User: The target is a DUF4176 domain-containing protein from Collinsella.

Target sequence: MIAKEDWLPVGSVVMVEGALRPLMVAGVMALDGKTNRYWDYVGVPYPEGRAGSDEGYFFDKGMVERLCQLGYLDDRGYAFQVFLEANTPAFERMRGEGRDADEGE

Starting nanobody, numbered sequentially: QVQLVESGGGLVQAGGSLRLSCTASGRTSSIFFMAWFRQAPGKEREFLATVSWGDGTTYYMDSVKGRFTISRDKGKNTVYLQMDSLKPEDTAVYYCTAFAFEGVLTAYWGQGTQVTVSS

The predicted pose of the binder on its target:
């Protein structure tokens, strides 16, 4: 069972708060270059994938309302999941730095 | 893009030590983690250890904890893997990996360096 705080594998399909259709996770530990803000995920619309632009939909673990499909995991996938868990504290420190900057404005 | 060059592999007797190095070049400013993986003949690729590039925090898989030490030198864009108390089952091609933020977490792989541990 995947807990909500666990990293979803790339290829997972979820319903996210405010979305009109499912999103497929396309990346993790994502940086939105427009806002210089870090997010847990970037996704693309399911089932068509990328829209006409290269911009994805950024969201955090807490915004996930439903897991529609868990992405593919083999031994390499599980090894990457362990890597992500190990490096979550470093990621959170970096995004907290950006969050502090936003608040100071 | 990031390019990685591993070195330091070779033949060593069981119980011996080797130190692997991996130097990153190219657009290295976005590197956030560096890691070591290995792949033994006929087996799947295995994650071993990682170091956070910013603060140097490390993580080790149980199979190598206490025997292997990962470290980094940011000034040289280099990560090291000190391998002590080597065993024949450590025989593998060792791969350096850099993880960079390029819109998403992006992995770059070295070509690998062979480590052979004889009994």
């Amino acid at each position: 069972m995947i807990a909500k705080e666990d990293w979803l594998p790339v290829g997972s399909v979820v319903m996210v708060e405010g979305a009109l259709r499912p999103l497929m996770v396309a990346g993790v530990m994502a940086l939105d270059g427009k806002t210089n803000r870090y997010w847990d995920y970037v996704g693309v619309p399911y089932p068509e994938g990328r829209a006409g632009s290269d911009e994805g939909y950024f969201f955090d673990k807490g915004m996930v309302e439903r897991l529609c499909q868990l992405g593919y995991l083999d031994d390499r996938g599980y090894a990457f999941q362990v890597f992500l868990e190990a490096n979550t504290p470093a990621f959170e420190r970096m995004r907290g730095e950006g969050r502090d900057a936003d608040e100071g404005e | 893009q990031v390019q990685l060059v591993e070195s330091g592999g070779g033949l060593v007797q069981a119980g011996g030590s080797l130190r692997l190095s991996c130097t990153a070049s190219g657009r290295t400013s976005s590197i956030f983690f560096m890691a070591w993986f290995r792949q033994a003949p006929g087996k799947e690729r295995e994650f071993l250890a990682t170091v956070s590039w910013g603060d140097g925090t490390t993580y080790y898989m149980d199979s190598v904890k206490g025997r292997f030490t990962i470290s980094r030198d940011k000034g040289k864009n280099t990560v090291y893997l000190q391998m002590d108390s080597l065993k024949p089952e450590d025989t593998a091609v060792y791969y350096c990996t850099a993880f960079a933020f390029e819109g998403v977490l992006t992995a770059y792989w070295g070509q690998g360096t062979q480590v052979t541990v004889s009994s």

Reply: Every structure and binding outcome here is computed by prediction, and none is measured.

User: The first step is p.Phe33Leu + p.Thr50Val + p.Tyr59Leu, in the nanobody's CDR1 and CDR2. What happens?

Reply: The starting design has no reliable placement on the target, so the old residues have no known partners. The variant is predicted to bind worse. Its placement is also uncertain, so contacts cannot explain the difference. The start remains the running best.

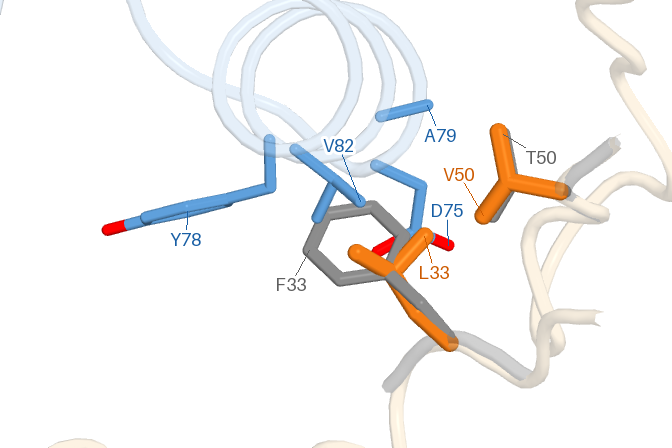
Superimposed designs show p.Phe33Leu + p.Thr50Val near target Asp75, Tyr78, Ala79 and Val82, with old side chains gray, new ones orange and target residues blue. Here and below, any dashes link polar atoms that lie close in one sampled model; the text counts only contacts that most of the models share.

User: What about p.Phe32Ile in CDR1 + p.Tyr59Pro in CDR2, again without known contacts?

Reply: This pair comes out far ahead in the prediction and becomes the running best. A defined complex appears, with Ile32 against target Met94 and Pro59 against target Ala86, both on helical surface. Compact nonpolar side chains may fit there more easily than the aromatic rings, though neither mutation can be credited alone.

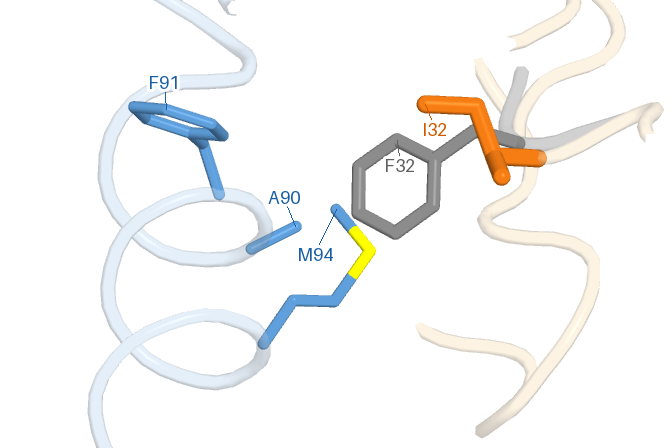
The p.Phe32Ile site is shown with target Ala90, Phe91 and Met94.

User: In CDR3, Gly103 hydrogen-bonds backbone to backbone with target Leu31, on a strand. How does p.Gly103Val fare?

Reply: It is predicted to bind far worse and is dropped. The hydrogen bond survives, so the contacts do not explain the loss. Glycine may allow a backbone shape that a branched residue strains.

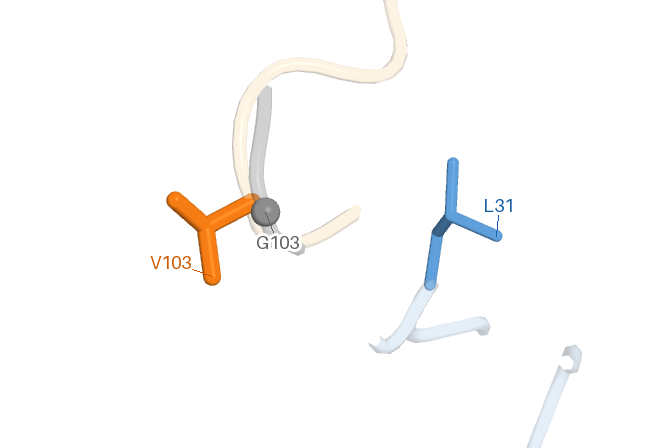
Here p.Gly103Val appears beside target Leu31.

User: Next is p.Ile32Pro + p.Phe99Ile + p.Val104Leu. What do the old residues touch?

Reply: Ile32 meets target Met94, while in CDR3 Phe99 rests on target Phe80 and Phe83, and Val104 on target Gly27. The variant falls far behind in the prediction and is not kept. It no longer docks convincingly. Lost aromatic packing or a constrained CDR1 could be responsible, but the effects cannot be separated.

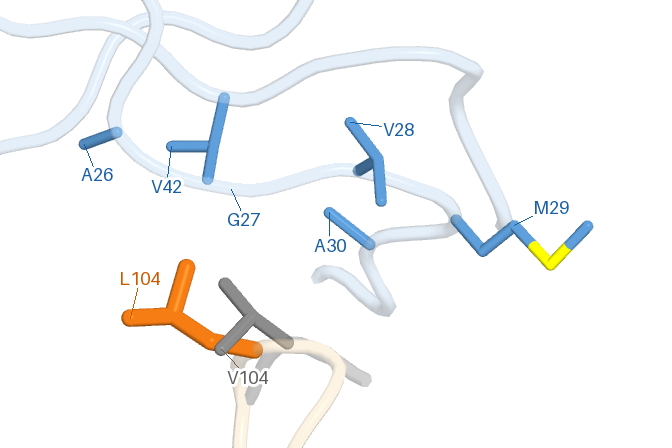
Target residues Ala26 through Ala30 and Val42 surround p.Val104Leu.

User: In CDR2, Thr57 hydrogen-bonds to target Arg93, and Pro59 touches target Ala86. And with p.Thr57Ser + p.Pro59Tyr?

Reply: Predicted binding is worse, so both mutations are discarded. Ser57 and Tyr59 keep those same contacts, which shows that the modelled complex can form without Pro59. However, framework Glu44 now lies close to target Asp75, and repulsion between the two acids may contribute.

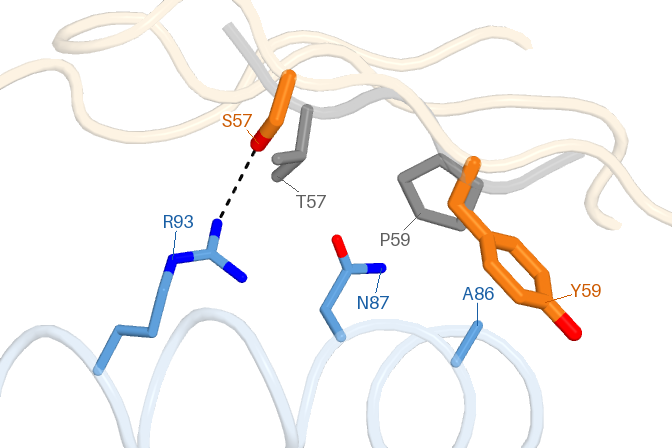
The pair p.Thr57Ser + p.Pro59Tyr is drawn with target Ala86, Asn87 and Arg93.

User: What if p.Ile32Leu + p.Pro59Arg replaces the residues touching target Met94 and Ala86?

Reply: That design is predicted to bind far worse, and the running best stands. Its position on the target becomes uncertain. A long, charged arginine may suit the alanine surface poorly, although leucine's different branching could matter too.

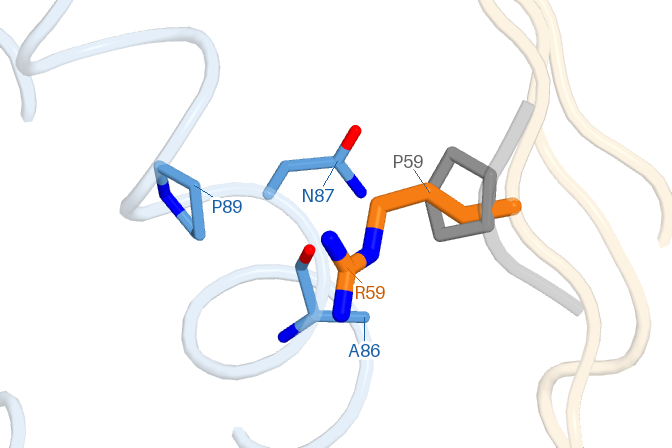
This view shows p.Pro59Arg with target Ala86, Asn87 and Pro89.

User: Phe33 lies against target Phe83, Asn87, Ala90 and Met94, while Ser52 in CDR2 only grazes target Ala90. What does p.Phe33Lys + p.Ser52Ile do?

Reply: It comes out far behind in the prediction and is set aside. No dependable complex emerges. Putting a charge on this largely nonpolar patch is a plausible cause, but Ile52 may share the blame.

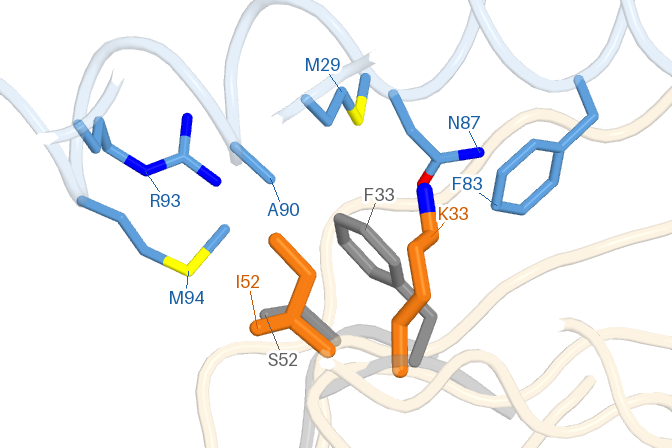
An overlay of the designs shows p.Phe33Lys + p.Ser52Ile among target Met29, Phe83, Asn87, Ala90, Arg93 and Met94.

User: And p.Phe33Tyr alone, on that same patch?

Reply: Tyrosine is predicted to bind far worse, so Phe33 stays. The added hydroxyl is enough to leave the docking unresolved. Perhaps a polar group at the ring's tip would be buried without a hydrogen-bond partner.

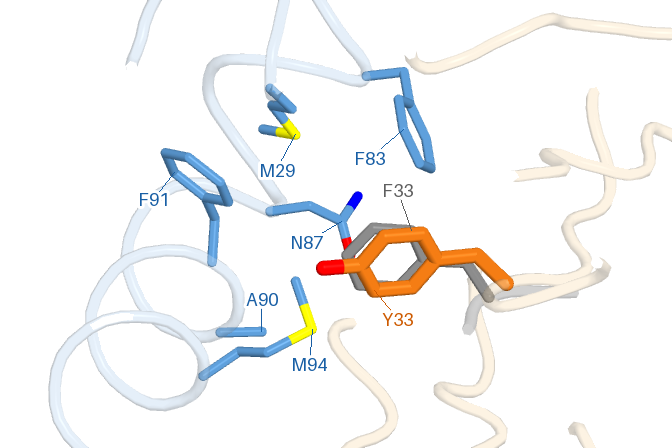
Target Met29, Phe83, Asn87, Ala90, Phe91 and Met94 frame p.Phe33Tyr.

User: Phe99 contacts target Phe80 and Phe83, and Gly103 pairs with the backbone of target Leu31. How about p.Phe99Met + p.Gly103Asp?

Reply: The prediction puts this pair far behind, and neither mutation carries forward. The nanobody finds no settled position. Methionine gives up ring-to-ring packing, and aspartate adds a side chain where valine was already costly, so either could be responsible.

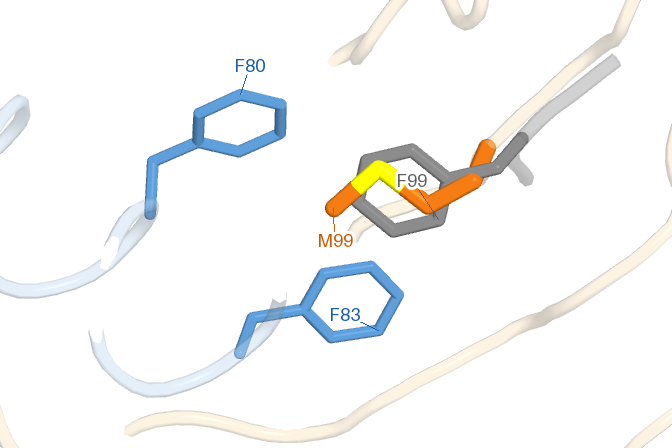
The p.Phe99Met site appears with target Phe80 and Phe83.

User: Leu105 in CDR3 makes a backbone hydrogen bond to target Val28 and nestles against target Met29 and Phe80. What follows from p.Leu105Val?

Reply: The variant is predicted to bind far worse, and Leu105 is retained. The model cannot place it reliably. Valine is shorter and branches next to the backbone, so it probably cannot fill the nonpolar space as leucine does.

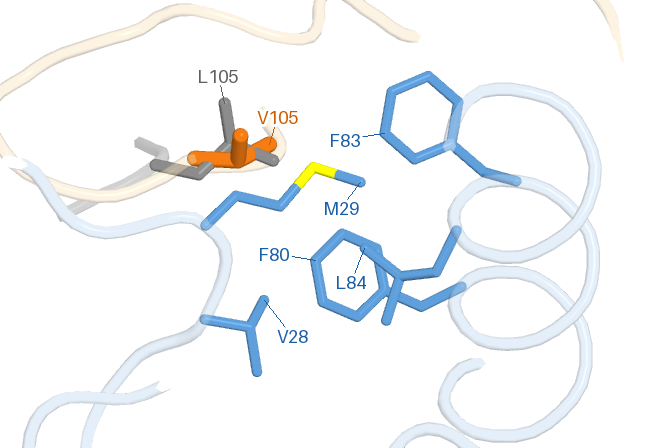
Around p.Leu105Val are target Val28, Met29, Phe80, Phe83 and Leu84.

User: Back at Phe33, which spans target Phe83, Asn87, Ala90 and Met94, what does p.Phe33Thr give?

Reply: It lands far behind in the prediction and is dropped. The binding arrangement becomes uncertain, probably because a small polar residue cannot cover the helical surface as a broad ring does.

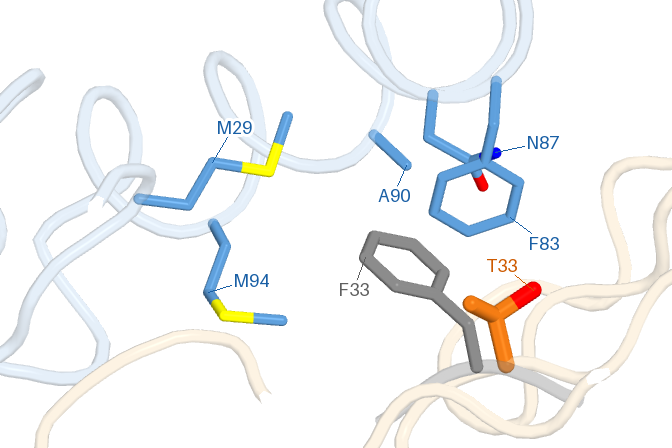
Here p.Phe33Thr is drawn with target Met29, Phe83, Asn87, Ala90 and Met94.

User: Now comes p.Pro59Tyr + p.Phe99Leu + p.Val104Thr. The old residues touch target Ala86, the Phe80 and Phe83 pair, and Gly27, respectively.

Reply: Far worse binding is predicted, leaving the running best unchanged. No trustworthy complex forms. Tyr59 allowed one earlier, so suspicion leans toward the lost ring at 99 or the added polarity at 104, without isolating either.

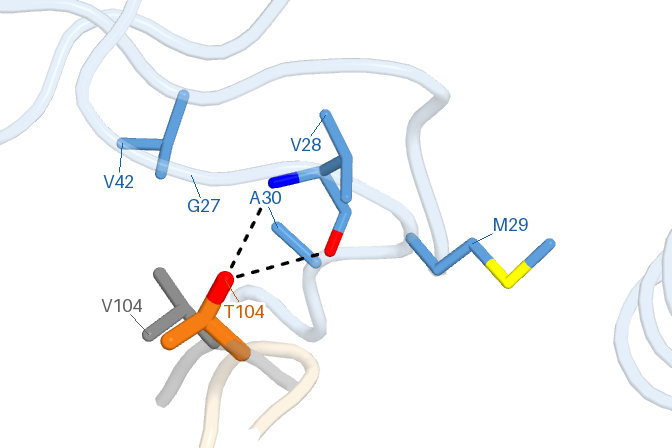
The view centers on p.Val104Thr, with target Gly27 through Ala30 and Val42.

User: Ser52 just brushes target Ala90. What is the effect of p.Ser52Gly?

Reply: This design comes out far behind in the prediction and is not kept. Gly52 makes no consistent contact with the target. Losing so light a touch hardly explains the size of the drop, but glycine may loosen CDR2.

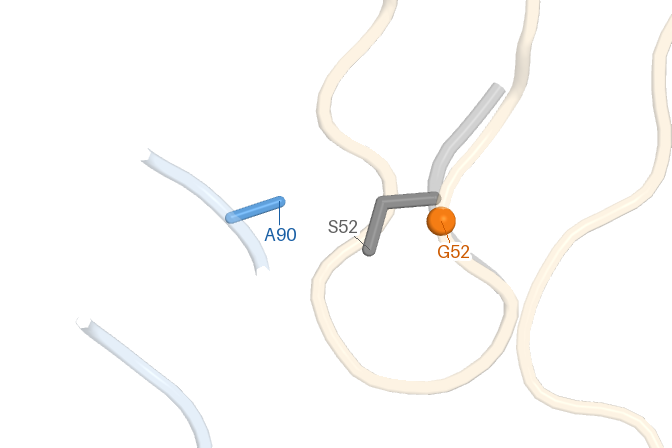
Target Ala90 is shown beside p.Ser52Gly.

User: Asp55 in CDR2 forms a salt bridge with target Arg93. What happens with p.Asp55Leu?

Reply: It is predicted to bind worse, so Asp55 remains. Leu55 reaches target Ala90 and Met94 and makes a backbone hydrogen bond to Arg93, but the salt bridge disappears, as does the bond from the nanobody's Thr57 to that arginine. The added packing apparently does not repay those polar losses.

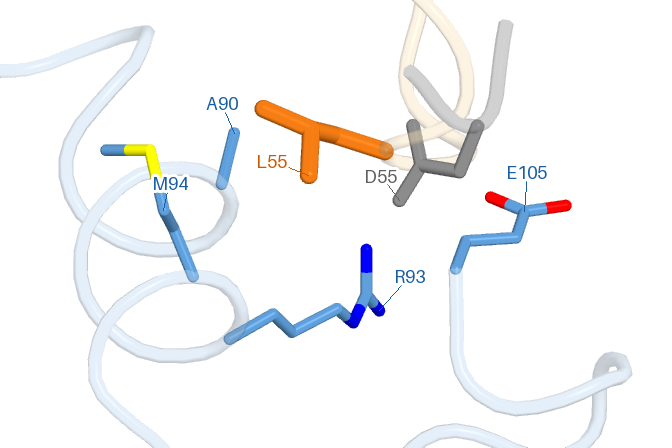
The p.Asp55Leu site is drawn with target Ala90, Arg93, Met94 and Glu105.

User: In CDR1, Phe33 covers its patch from target Phe83 to Met94, and Ala35 lightly meets target Phe83. How does p.Phe33Leu + p.Ala35Pro do?

Reply: The pair trails far behind in the prediction and is discarded. Its docking is left in doubt. Leucine offers less flat surface, and proline may disturb the nanobody's strand by removing a backbone hydrogen-bond donor. Either might account for it.

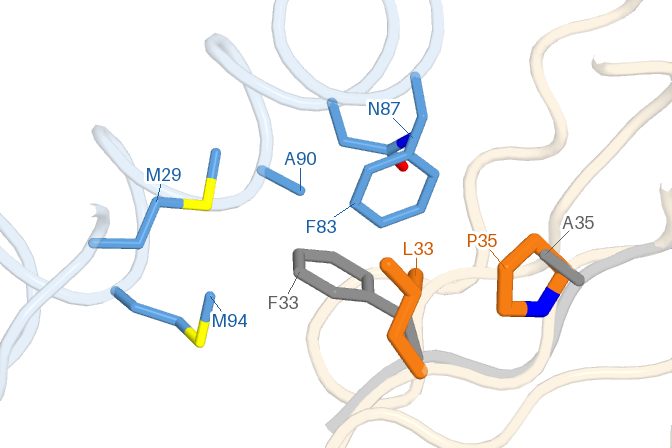
Superimposed designs show p.Phe33Leu + p.Ala35Pro with target Met29, Phe83, Asn87, Ala90 and Met94.

User: Phe101 in CDR3 contacts target Met29, Tyr38, Phe91 and Met94. What about p.Phe101Gly?

Reply: It is predicted to bind better and becomes the running best. Gly101 has no lasting target contact, but the nanobody's Phe33 now reaches target Met29, and its Leu105 adds packing against target Val28. Removing the ring may relieve crowding or free the loop, letting other residues seat more closely.

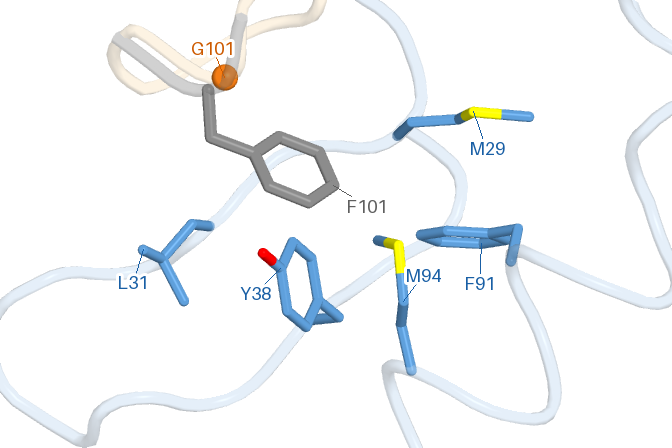
Target Met29, Leu31, Tyr38, Phe91 and Met94 are drawn around p.Phe101Gly.

User: Next is p.Phe33Trp + p.Thr50Ser + p.Ser52Met. Where do the old residues sit?

Reply: Phe33 now touches target Met29, Phe83, Asn87 and Ala90. Thr50 meets target Phe83 and Asn87, and Ser52 skims target Ala90. The combination comes out ahead in the prediction and takes over as the running best.

Trp33 keeps the ring's contacts and adds a hydrogen bond to target Asn87. Ser50 also bonds to that asparagine while still touching target Phe83. Met52 lies against target Ala90 and Met94, and framework Arg45 gains a backbone hydrogen bond to target Asp75. Unlike tyrosine, tryptophan carries its polar group on the side of the ring, which may suit the asparagine. The gain belongs to the set, since none of these mutations appears alone.

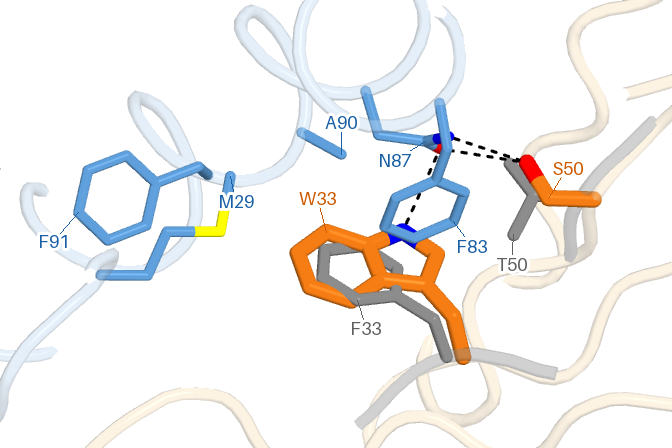
The pair p.Phe33Trp + p.Thr50Ser is shown with target Met29, Phe83, Asn87, Ala90 and Phe91.

User: Thr57 bonds to target Arg93, Phe99 meets target Phe80 and Phe83, and Gly103 pairs with target Leu31. What does p.Thr57Val + p.Phe99Tyr + p.Gly103Arg bring?

Reply: It is predicted to bind far worse, and the running best holds. The complex is no longer well defined. Valine removes a hydrogen-bonding hydroxyl, tyrosine adds one at a nonpolar contact, and arginine brings bulk to the glycine site. Any of these could contribute.

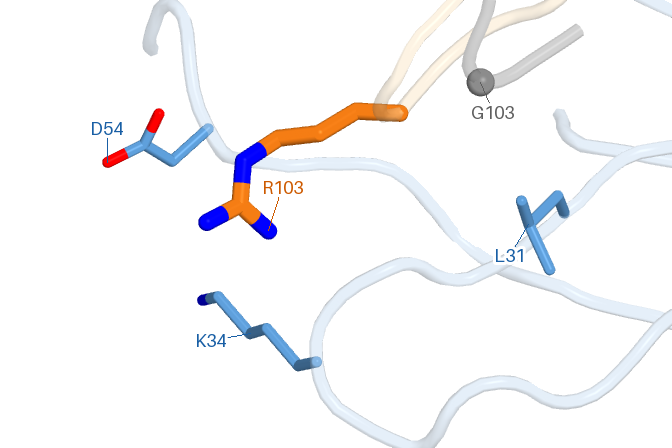
Here p.Gly103Arg appears with target Leu31, Lys34 and Asp54.

User: Ser50 touches target Phe83 and bonds to Asn87, while Leu105 engages target Val28, Met29 and Phe80. And p.Ser50Gly + p.Leu105Ile?

Reply: The prediction places it far behind, so it is dropped. No reliable arrangement remains. Glycine loses the serine hydroxyl, and isoleucine, like valine, branches next to the backbone and may fit poorly at 105. Their shares are unresolved.

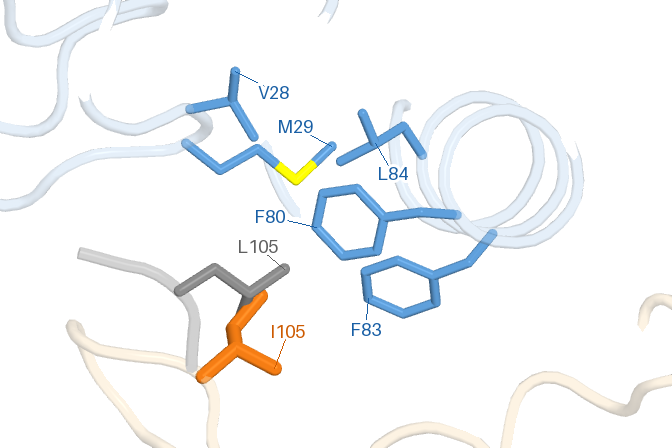
The p.Leu105Ile site is shown with target Val28, Met29, Phe80, Phe83 and Leu84.

User: Which design is best overall?

Reply: It carries p.Phe32Ile + p.Phe33Trp + p.Thr50Ser + p.Ser52Met + p.Tyr59Pro + p.Phe101Gly. It is predicted to bind far better than the start, with a confidently modelled interface.

Final sequence: QVQLVESGGGLVQAGGSLRLSCTASGRTSSIIWMAWFRQAPGKEREFLASVMWGDGTTPYMDSVKGRFTISRDKGKNTVYLQMDSLKPEDTAVYYCTAFAGEGVLTAYWGQGTQVTVSS

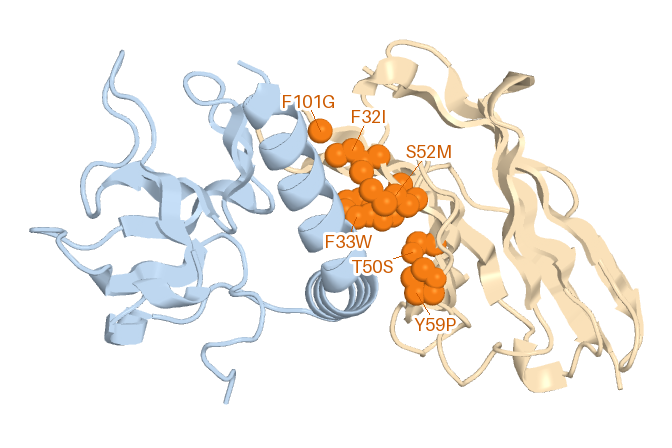
The whole final complex shows the target in pale blue and the nanobody in pale orange, with side chains that differ from the start as orange spheres.

User: What does this target want from a binder?

Reply: The predictions favor nonpolar coverage of its helical face, with well-placed polar partners. On the nanobody, that means Trp or Phe at 33 and Phe at 99 around target Phe83, with Ile32 and Met52 at target Met94 and Pro59 at target Ala86. Trp33 and Ser50 offer hydrogen bonds to target Asn87, while Asp55 and Thr57 hold target Arg93. Framework Phe37, Phe47 and Met61 extend the packing, and Gln39 and Arg45 bond to target Asp75, though these framework residues are never varied.

Along the target's stretch from Gly27 to Leu31, the predictions favor backbone pairing through the nanobody's Gly103 and Leu105, with Val104 packed alongside and glycine preferred to phenylalanine at 101.

Single mutations argue against Tyr or Thr at 33, Gly at 52, Leu at 55, Val at 103 and Val at 105. Replacing Phe99 also looks unfavorable, though that evidence comes only from combinations.